# Substitutions in an antibody Fv against a DUF1059 protein

The target is a DUF1059 domain-containing protein from Bradyrhizobium.

Target sequence: MPSFDVRFIKTVCDDTGHEHRACQAAFKVDAVSLSSAAQLAEADFCRQKGVRDWTIFADSMELRTPPALPSAWGG

Starting Fv, numbered sequentially along each chain: VH: QVQLVQSGAEVKKPGSSVKVSCKASGGSLSSYGYSWVRQAPGQGLEWMGGINTKFGTTNYAQKFQGRVTITADESTSTAYMELSSLRSEDTAVYYCARSNTVLESGVGPFYVWGQGTLVTVSS VL: AIRMTQSPSSVSASVGDRVTITCRASQGIDIALAWYQQKPGRAPKLLISTASLLKSGVPSRFSGGGSGRGFTLTISSLQLEDFATYYCQQVLDDPTTFGQGTKVEIK

This is the structural model for those sequences.
């Protein structure tokens, strides 16, 4: 089953007014698809934080397709 | 605090094109998924397509393939939807919507919606 | 595309009534289901994501449930501000699709 990297990101502003993207949480989620992984990650993040709406703690949730498997020789 | 502000209502002739803008205001530059959803008078919601500014991907519903073009200008935080070869059945309110779930492919739920743009197609 | 079918198409109800709206998917969508409220002349508002996760600012009288192909939105004690049209949306597969809507009207 593919493993997806999931990040919960918040844009924060420092004392000088510059914006930064801060990772609030990161998960590896085994799922059949990106959409399934997003659902599982949202549920897990909400459970860990004791809330129903993850956007209380983060601005975005980013998910990437897992990289292709290396060849049999790979490193 | 993010607001999606759309361009104003338009009246168009059949066969022409329309381009609707959607500006994200009150927020910083961030990569998000933006979609366009339309609603004909008295009808339900219909997804037309979307663009993911983080991954640079564009998806269109098959019904609109070849007639719709969705673009984004990150420097102005503005997304655009252009629909060509307009017909009377394209009369609808056109919404832009943003998903905070940023997928390399696919579309998440829409957390923020623009106010809608009425496009009327009449002869 | 995955078809989403809502029932009923409309319901007439009084303040204080319990209202349940059903949404069925043409194939399994796990919990990839969102619910929206739309009032006349306004954009939809996200109420629930992931079938059951209530969004901030949404009153606790709203709840969602289900998985696979069958889903419900329940309003435990209907209020005046709840008279609106409700839509479900599947977010599992491209293209994302909405149900036809359920109009909740004052009796």
């Amino acid at each position: 089953m593919p493993s997806f990297d999931v990040r919960f990101i918040k844009t924060v502003c420092d004392d000088t007014g510059h914006e930064h993207r801060a990772c609030q949480a990161a998960f590896k989620v085994d799922a059949v698809s990106l959409s399934s992984a997003a659902q599982l990650a949202e549920a897990d993040f909400c459970r860990q934080k004791g809330v129903r709406d993850w956007t209380i703690f983060a601005d975005s949730m980013e998910l990437r397709t897992p990289p292709a498997l290396p060849s049999a020789w790979g490193g | 605090q993010v607001q999606l502000v759309q361009s104003g209502a338009e009246v168009k002739k059949p066969g022409s094109s329309v381009k609707v803008s959607c500006k994200a205001s009150g927020g910083s530059l961030s990569s998000y998924g933006y979609s366009w959803v339309r609603q004909a008078p008295g009808q339900g919601l219909e997804w037309m397509g979307g663009i993911n500014t983080k991954f640079g991907t564009t998806n269109y519903a098959q019904k609109f393939q070849g007639r719709v073009t969705i673009t984004a200008d990150e420097s102005t935080s503005t997304a655009y939807m252009e629909l060509s070869s307009l017909r009377s059945e394209d009369t609808a309110v056109y919404y832009c919507a943003r998903s905070n779930t940023v997928l390399e492919s696919g579309v998440g739920p829409f957390y923020v919606w623009g106010q809608g743009t009425l496009v009327t197609v009449s002869s | 595309a995955i078809r989403m079918t809502q029932s009923p198409s409309s319901v007439s109800a009084s303040v204080g009534d319990r209202v349940t709206i059903t949404c069925r998917a043409s194939q399994g969508i796990d919990i990839a289901l969102a619910w929206y409220q739309q009032k006349p002349g306004r954009a939809p508002k996200l109420l629930i994501s992931t079938a059951s996760l209530l969004k901030s600012g949404v009153p606790s009288r709203f709840s969602g449930g289900g998985s696979g192909r069958g889903f419900t939105l329940t309003i435990s004690s209907l209020q005046l501000e709840d008279f609106a049209t409700y839509y479900c949306q599947q977010v599992l597969d491209d293209p994302t699709t909405f149900g036809q809507g359920t109009k909740v009207e004052i009796k």

All structures here are computed models, and the effects on binding are predicted from them rather than measured.

## 1. Heavy threonine 101 to valine and light leucine 92 to phenylalanine

For this pair of substitutions, the predicted outcome is a gain of affinity. Heavy Val101, in CDR-H3, rests against target Met61 as the threonine did, with a methyl in place of a hydroxyl, which plausibly suits that nonpolar neighbour.

In CDR-L3, light Phe92 loses the leucine's backbone hydrogen bond to target Ser35 and finds no stable partner in this model, while light Asp30 gains a hydrogen bond to target Ser36. We cannot divide the credit, and both substitutions are carried forward.

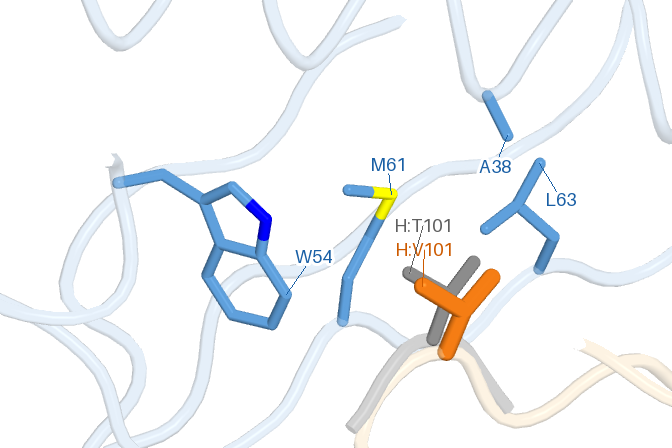
Heavy threonine 101 to valine, with the old side chain gray, the new one orange, and target Ala38, Trp54, Met61 and Leu63 blue. Only one of the repeated predictions is pictured each time, with dashes for its possible hydrogen bonds; a bond that most other predictions lack is treated as absent in the text.

## 2. Light serine 56 to leucine

With leucine here, predicted binding improves over the best design so far. This CDR-L2 residue gives up its side-chain hydrogen bond to target Asp53 but keeps the backbone bond and still lies against the aspartate. The bond from light Asp30 to target Ser36 also goes. The hydroxyl seems dispensable, though these losses do not explain the gain. Leu56 is kept.

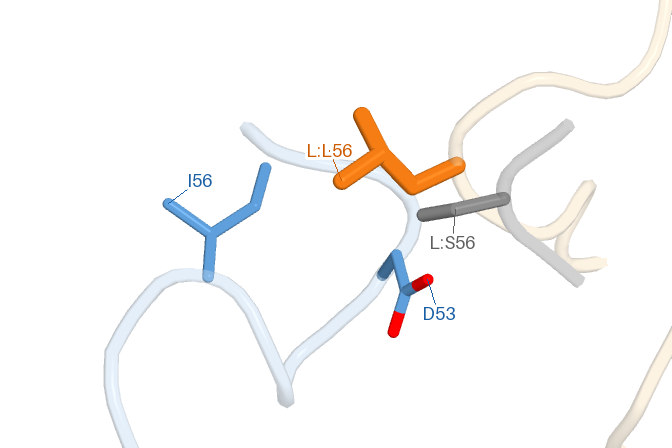
Light serine 56 to leucine, beside target Asp53 and Ile56.

## 3. Heavy proline 109 to tyrosine

Think of this substitution as a large downgrade to predicted binding. The CDR-H3 proline only grazes target Gln39, yet the tyrosine candidate cannot be placed reliably on the target. Proline may be holding the loop in shape, or the aromatic ring may lack room. Pro109 stays.

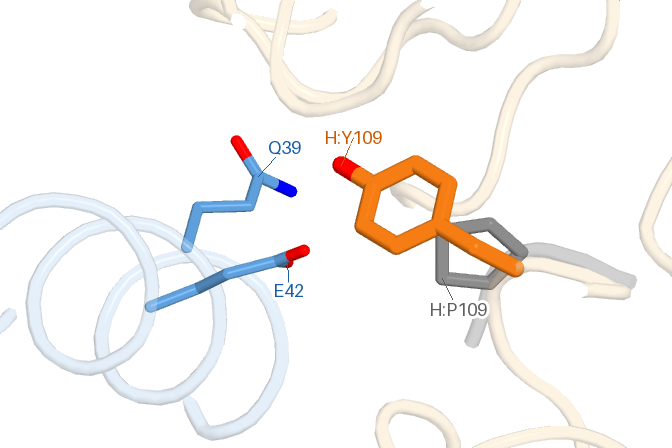
Heavy proline 109 to tyrosine, near target Gln39 and Glu42.

## 4. Heavy leucine 103 to phenylalanine

Phenylalanine here is predicted to make the antibody a far weaker binder than the best design so far. Heavy Leu103, in CDR-H3, makes a hydrophobic contact with target Leu63, whereas the candidate has no dependable binding mode. Both side chains are nonpolar, so the ring's size or shape is the likelier problem. The leucine is retained.

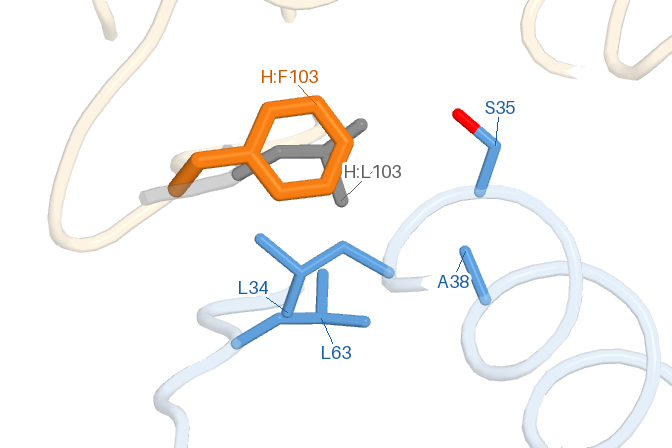
Heavy leucine 103 to phenylalanine, with target Leu34, Ser35, Ala38 and Leu63.

## 5. Heavy valine 101 to methionine

Methionine appears detrimental to predicted binding. It keeps the valine's contact with target Met61 and also reaches target Glu42. That extra reach may crowd a carboxylate already engaged by the light chain, and a flexible side chain generally costs more to immobilize. Val101 remains.

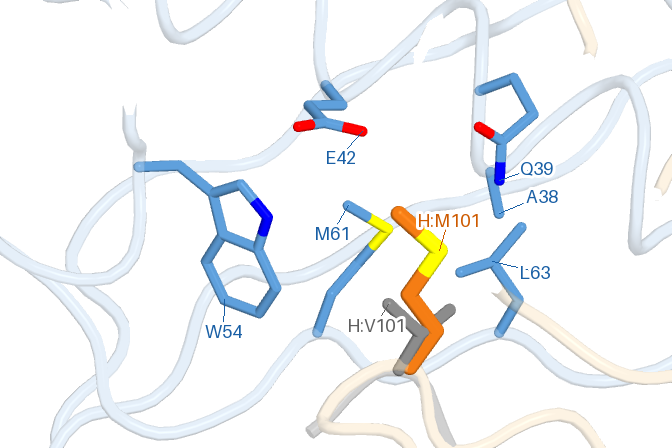
Heavy valine 101 to methionine, among target residues including Glu42, Trp54 and Met61.

## 6. Heavy asparagine 100 to leucine and light valine 91 to phenylalanine

The prediction for this pair is a large loss of affinity. Heavy Asn100 lies against target Trp54, hydrogen bonds to the backbone of target Asp59, and pairs its own backbone with that of target Met61. Light Val91 bonds through its backbone to target Ser35.

The candidate's placement is too uncertain to read. Leucine cannot replace the amide's hydrogen bond, and phenylalanine may crowd CDR-L3, so either could be responsible. Neither is kept.

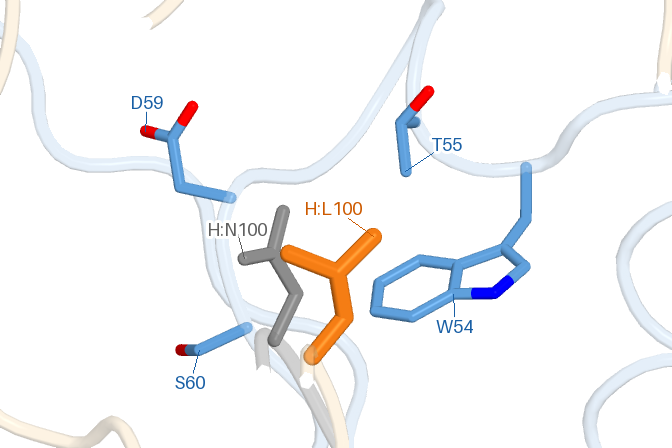
Heavy asparagine 100 to leucine, with target Trp54, Thr55, Asp59 and Ser60.

## 7. Heavy phenylalanine 55 to threonine and heavy glutamate 104 to valine

With these substitutions, modelled binding deteriorates sharply. Heavy Phe55, in CDR-H2, and heavy Glu104, in CDR-H3, both lean on target Arg64. The glutamate also pairs backbones with target Leu63 and hydrogen bonds to the backbone of target Thr65.

No trustworthy arrangement emerges for the candidate. Shortening both side chains may remove support from this end of the target strand, but their effects cannot be separated. Both are dropped.

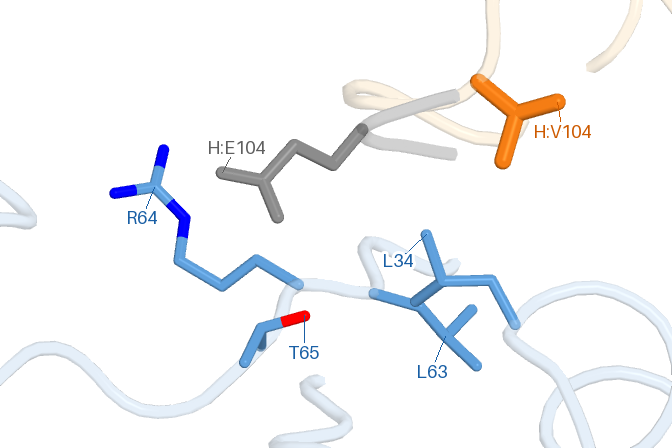
Heavy glutamate 104 to valine, laid onto the earlier design's pose beside target Leu34, Leu63, Arg64 and Thr65.

## 8. Light valine 91 to isoleucine

Think of isoleucine here as roughly neutral for predicted binding. The backbone bond to target Ser35 survives, and the longer side chain now meets target Gln39. Elsewhere, heavy Lys54 comes near the similarly charged target Arg7, which might offset a small packing gain. The best design so far keeps Val91.

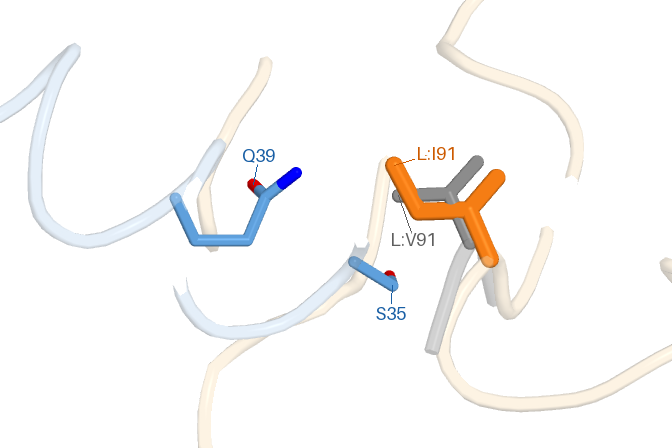
Light valine 91 to isoleucine, beside target Ser35 and Gln39.

## 9. Heavy serine 28 to alanine and heavy leucine 103 to glutamate

Together these are expected to render the antibody a weaker binder. Heavy position 28, in CDR-H1, has no persistent target contact before or after. Heavy Glu103 abandons target Leu63 and only brushes target Leu34. Heavy Val102 also loses its backbone pairing with target Leu63, and heavy Phe55 leaves target Arg64.

New contacts elsewhere with target Leu34 and Glu42 apparently do not compensate. A charge at a hydrophobic site is the natural suspect, although it is not tested alone. Neither substitution goes forward.

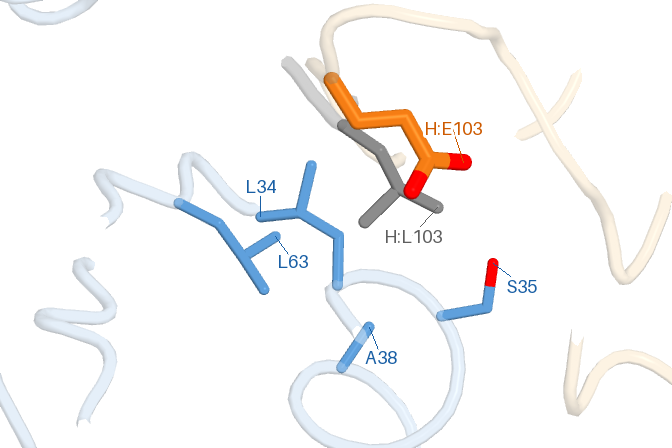
Heavy leucine 103 to glutamate, with target Leu34, Ser35, Ala38 and Leu63.

## 10. Heavy glycine 108 to valine

This substitution appears strongly beneficial to predicted binding. Neither glycine nor valine makes a lasting target contact, but their CDR-H3 neighbours change. Heavy Leu103 now reaches target Ser35, and the backbone of heavy Val107 hydrogen bonds to that serine. Light Val91 loses its own bond to the same serine, and heavy Tyr111 leaves target Thr55.

Valine allows far fewer backbone conformations than glycine, so it may bias the loop toward a shape that fits the target. Val108 joins the best design so far.

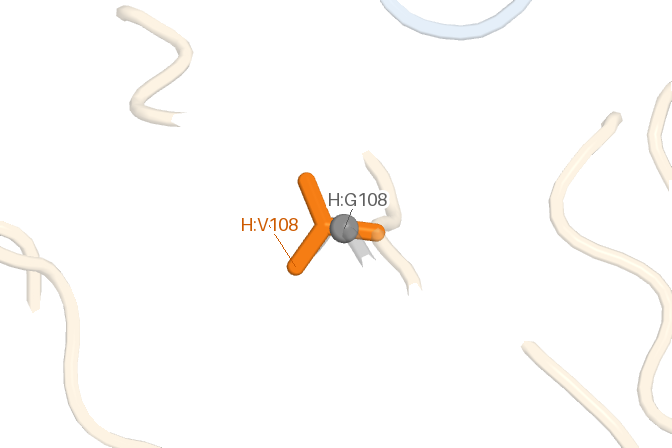
Heavy glycine 108 to valine, with no target residue close enough to be drawn.

## 11. Heavy tyrosine 111 to phenylalanine and light alanine 32 to glutamate

For this pair, the computed outcome is a large loss of affinity. Heavy Tyr111 both touches and hydrogen bonds to target Trp54, while light Ala32, in CDR-L1, sits against target Gln39. The candidate yields no reliable complex. Removing the hydroxyl may cost the hydrogen bond, and glutamate may be too large or too charged for the alanine's place. Both are set aside.

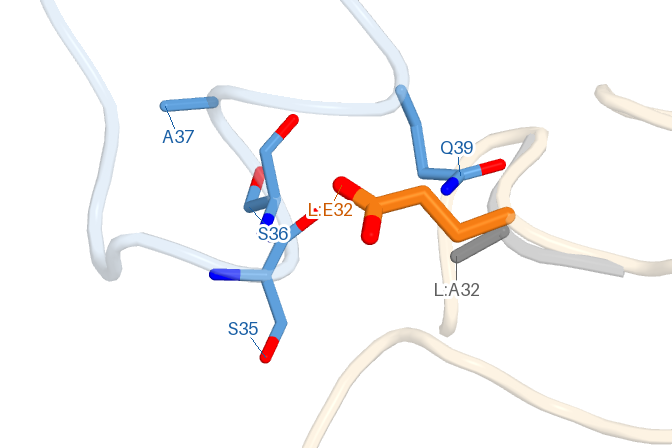
Light alanine 32 to glutamate, laid onto the earlier design's pose near target Ser35, Ser36, Ala37 and Gln39.

## 12. Heavy valine 102 to threonine and light lysine 55 to glutamine

With this pair, predicted binding falls far below that of the best design so far. Heavy Val102 pairs its backbone with target Met61 and Leu63, like an added strand, and rests on target Glu62. Light Lys55, in CDR-L2, forms salt bridges with target Glu42 and Asp53.

The new contacts cannot be assigned with confidence. Threonine could in principle keep the backbone bonds, whereas neutral glutamine cannot form salt bridges, but that does not clear the threonine. Neither is adopted.

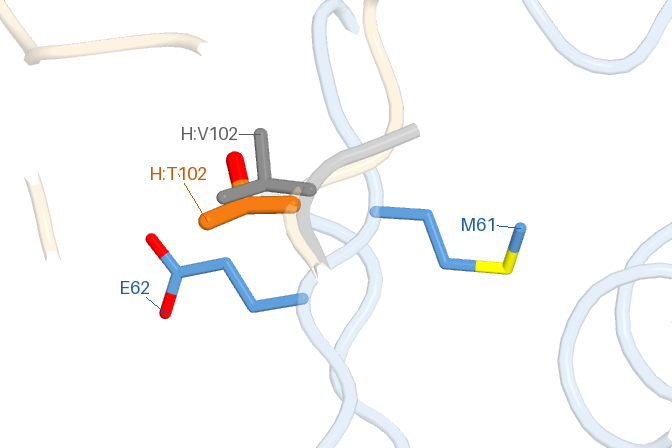
Heavy valine 102 to threonine, beside target Met61 and Glu62.

## 13. Heavy valine 101 to isoleucine and heavy leucine 103 to arginine

Think of this combination as a major downgrade to modelled binding. Heavy Val101 touches target Met61, and heavy Leu103 nestles among target Leu34, Ser35 and Leu63. The candidate finds no convincing position on the target. A long, charged arginine probably suits that mostly nonpolar patch poorly, though isoleucine's extra bulk may contribute. Both are discarded.

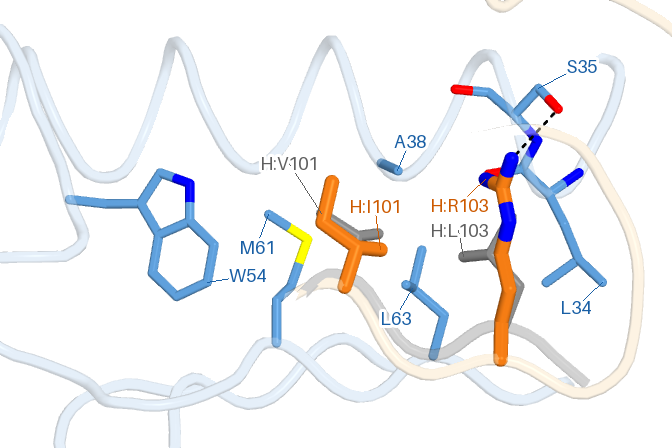
Heavy leucine 103 to arginine and heavy valine 101 to isoleucine, with target residues including Leu34, Ser35, Met61 and Leu63.

## 14. Heavy glutamate 104 to arginine

This charge reversal is predicted to leave the antibody much less potent at binding. The glutamate's backbone pairing with target Leu63, contact with target Arg64 and hydrogen bond to target Thr65 all disappear, and heavy Arg104 merely skims target Leu34. Repulsion from target Arg64 plausibly pushes this part of the loop off the strand. Glu104 stays.

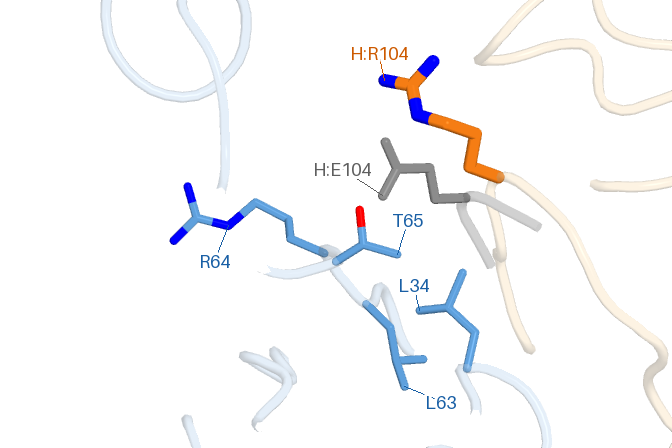
Heavy glutamate 104 to arginine, with target Leu34, Leu63, Arg64 and Thr65.

## 15. Heavy phenylalanine 55 to leucine and light lysine 55 to glutamine

This pair appears highly detrimental to predicted binding. It removes the heavy-chain ring that lies on target Arg64 and the light-chain charge that bridges target Glu42 and Asp53, and the candidate's geometry is uncertain. Both candidates containing light Gln55 fare badly, which casts suspicion on it without isolating it. Neither substitution is kept.

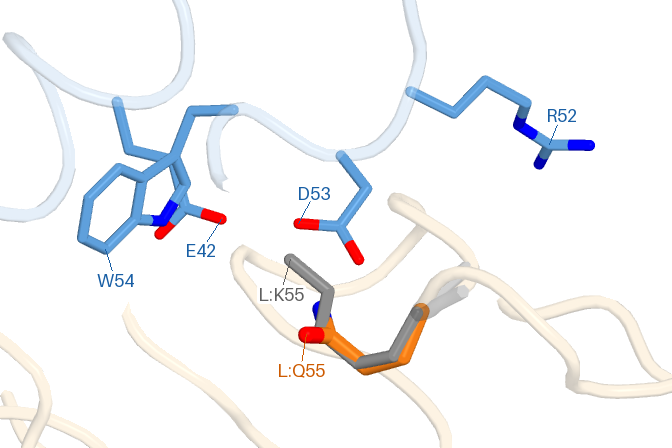
Light lysine 55 to glutamine, laid onto the earlier design's pose among target Glu42, Arg52, Asp53 and Trp54.

## 16. Light serine 49 to aspartate

For aspartate here, the predicted outcome is a loss of affinity. The framework serine hydrogen bonds to target Glu42, and aspartate replaces that bond with a close approach of negative charges, the likely source of the penalty. Light Ile31 also loses touch with target Gln39, and contacts gained elsewhere do not seem to compensate. Ser49 is retained.

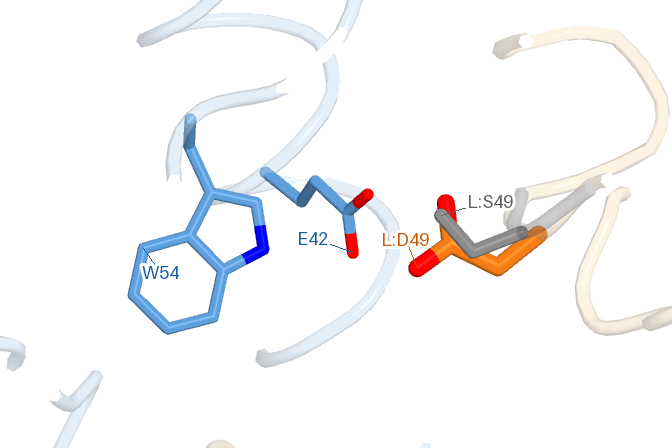
Light serine 49 to aspartate, near target Glu42 and Trp54.

## 17. Heavy leucine 103 to valine

With valine, predicted binding holds about steady against the best design so far. The shorter side chain lets go of target Leu34 and Ser35 but still touches target Leu63, suggesting that a modest aliphatic contact there is enough. With no clear gain, Leu103 remains.

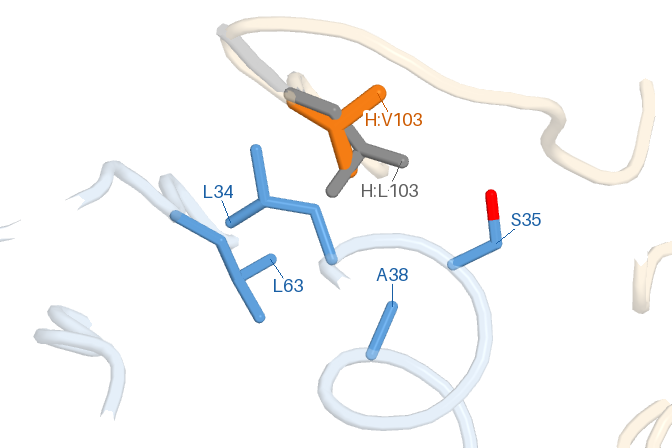
Heavy leucine 103 to valine, with target Leu34, Ser35, Ala38 and Leu63.

## The final design and what the target wants

The best design overall is candidate 10, carrying heavy Val101 and Val108 with light Leu56 and Phe92. It is predicted to bind far better than the start, with a confidently modelled interface. In this model light Leu56 also touches target Ile56, and light Phe92 rests on target Val32.

Final sequence: VH: QVQLVQSGAEVKKPGSSVKVSCKASGGSLSSYGYSWVRQAPGQGLEWMGGINTKFGTTNYAQKFQGRVTITADESTSTAYMELSSLRSEDTAVYYCARSNVVLESGVVPFYVWGQGTLVTVSS VL: AIRMTQSPSSVSASVGDRVTITCRASQGIDIALAWYQQKPGRAPKLLISTASLLKLGVPSRFSGGGSGRGFTLTISSLQLEDFATYYCQQVFDDPTTFGQGTKVEIK

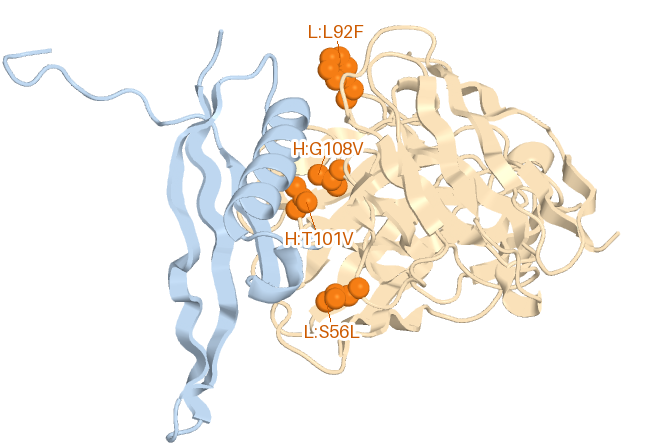
The whole final complex, with the target pale blue, the binder pale orange, and side chains that differ from the start as orange spheres.

The predictions favor a CDR-H3 whose backbone pairs with target Met61 and Leu63 through heavy Asn100, Val102 and Glu104. Between these they favor compact aliphatic side chains: valine at heavy 101, and leucine or valine at heavy 103. Heavy Val108 and Pro109 are preferred too, perhaps for shaping the loop. Heavy Phe55 and Tyr111 supply aromatic contacts to target Arg64 and Trp54, though neither is tested alone.

On the light chain, the favored design meets target Glu42 with the hydroxyl of Ser49 and the positive charge of Lys55, which also reaches target Asp53. It keeps a small light Ala32 against target Gln39, prefers leucine to serine at light 56, and accepts valine or isoleucine at light 91.

The predictions argue against methionine at heavy 101, phenylalanine at heavy 103, tyrosine at heavy 109, and like charges at heavy 104 and light 49, facing target Arg64 and Glu42. Less directly, from paired substitutions, they also discourage putting a charge at heavy 103 or removing the one at light 55.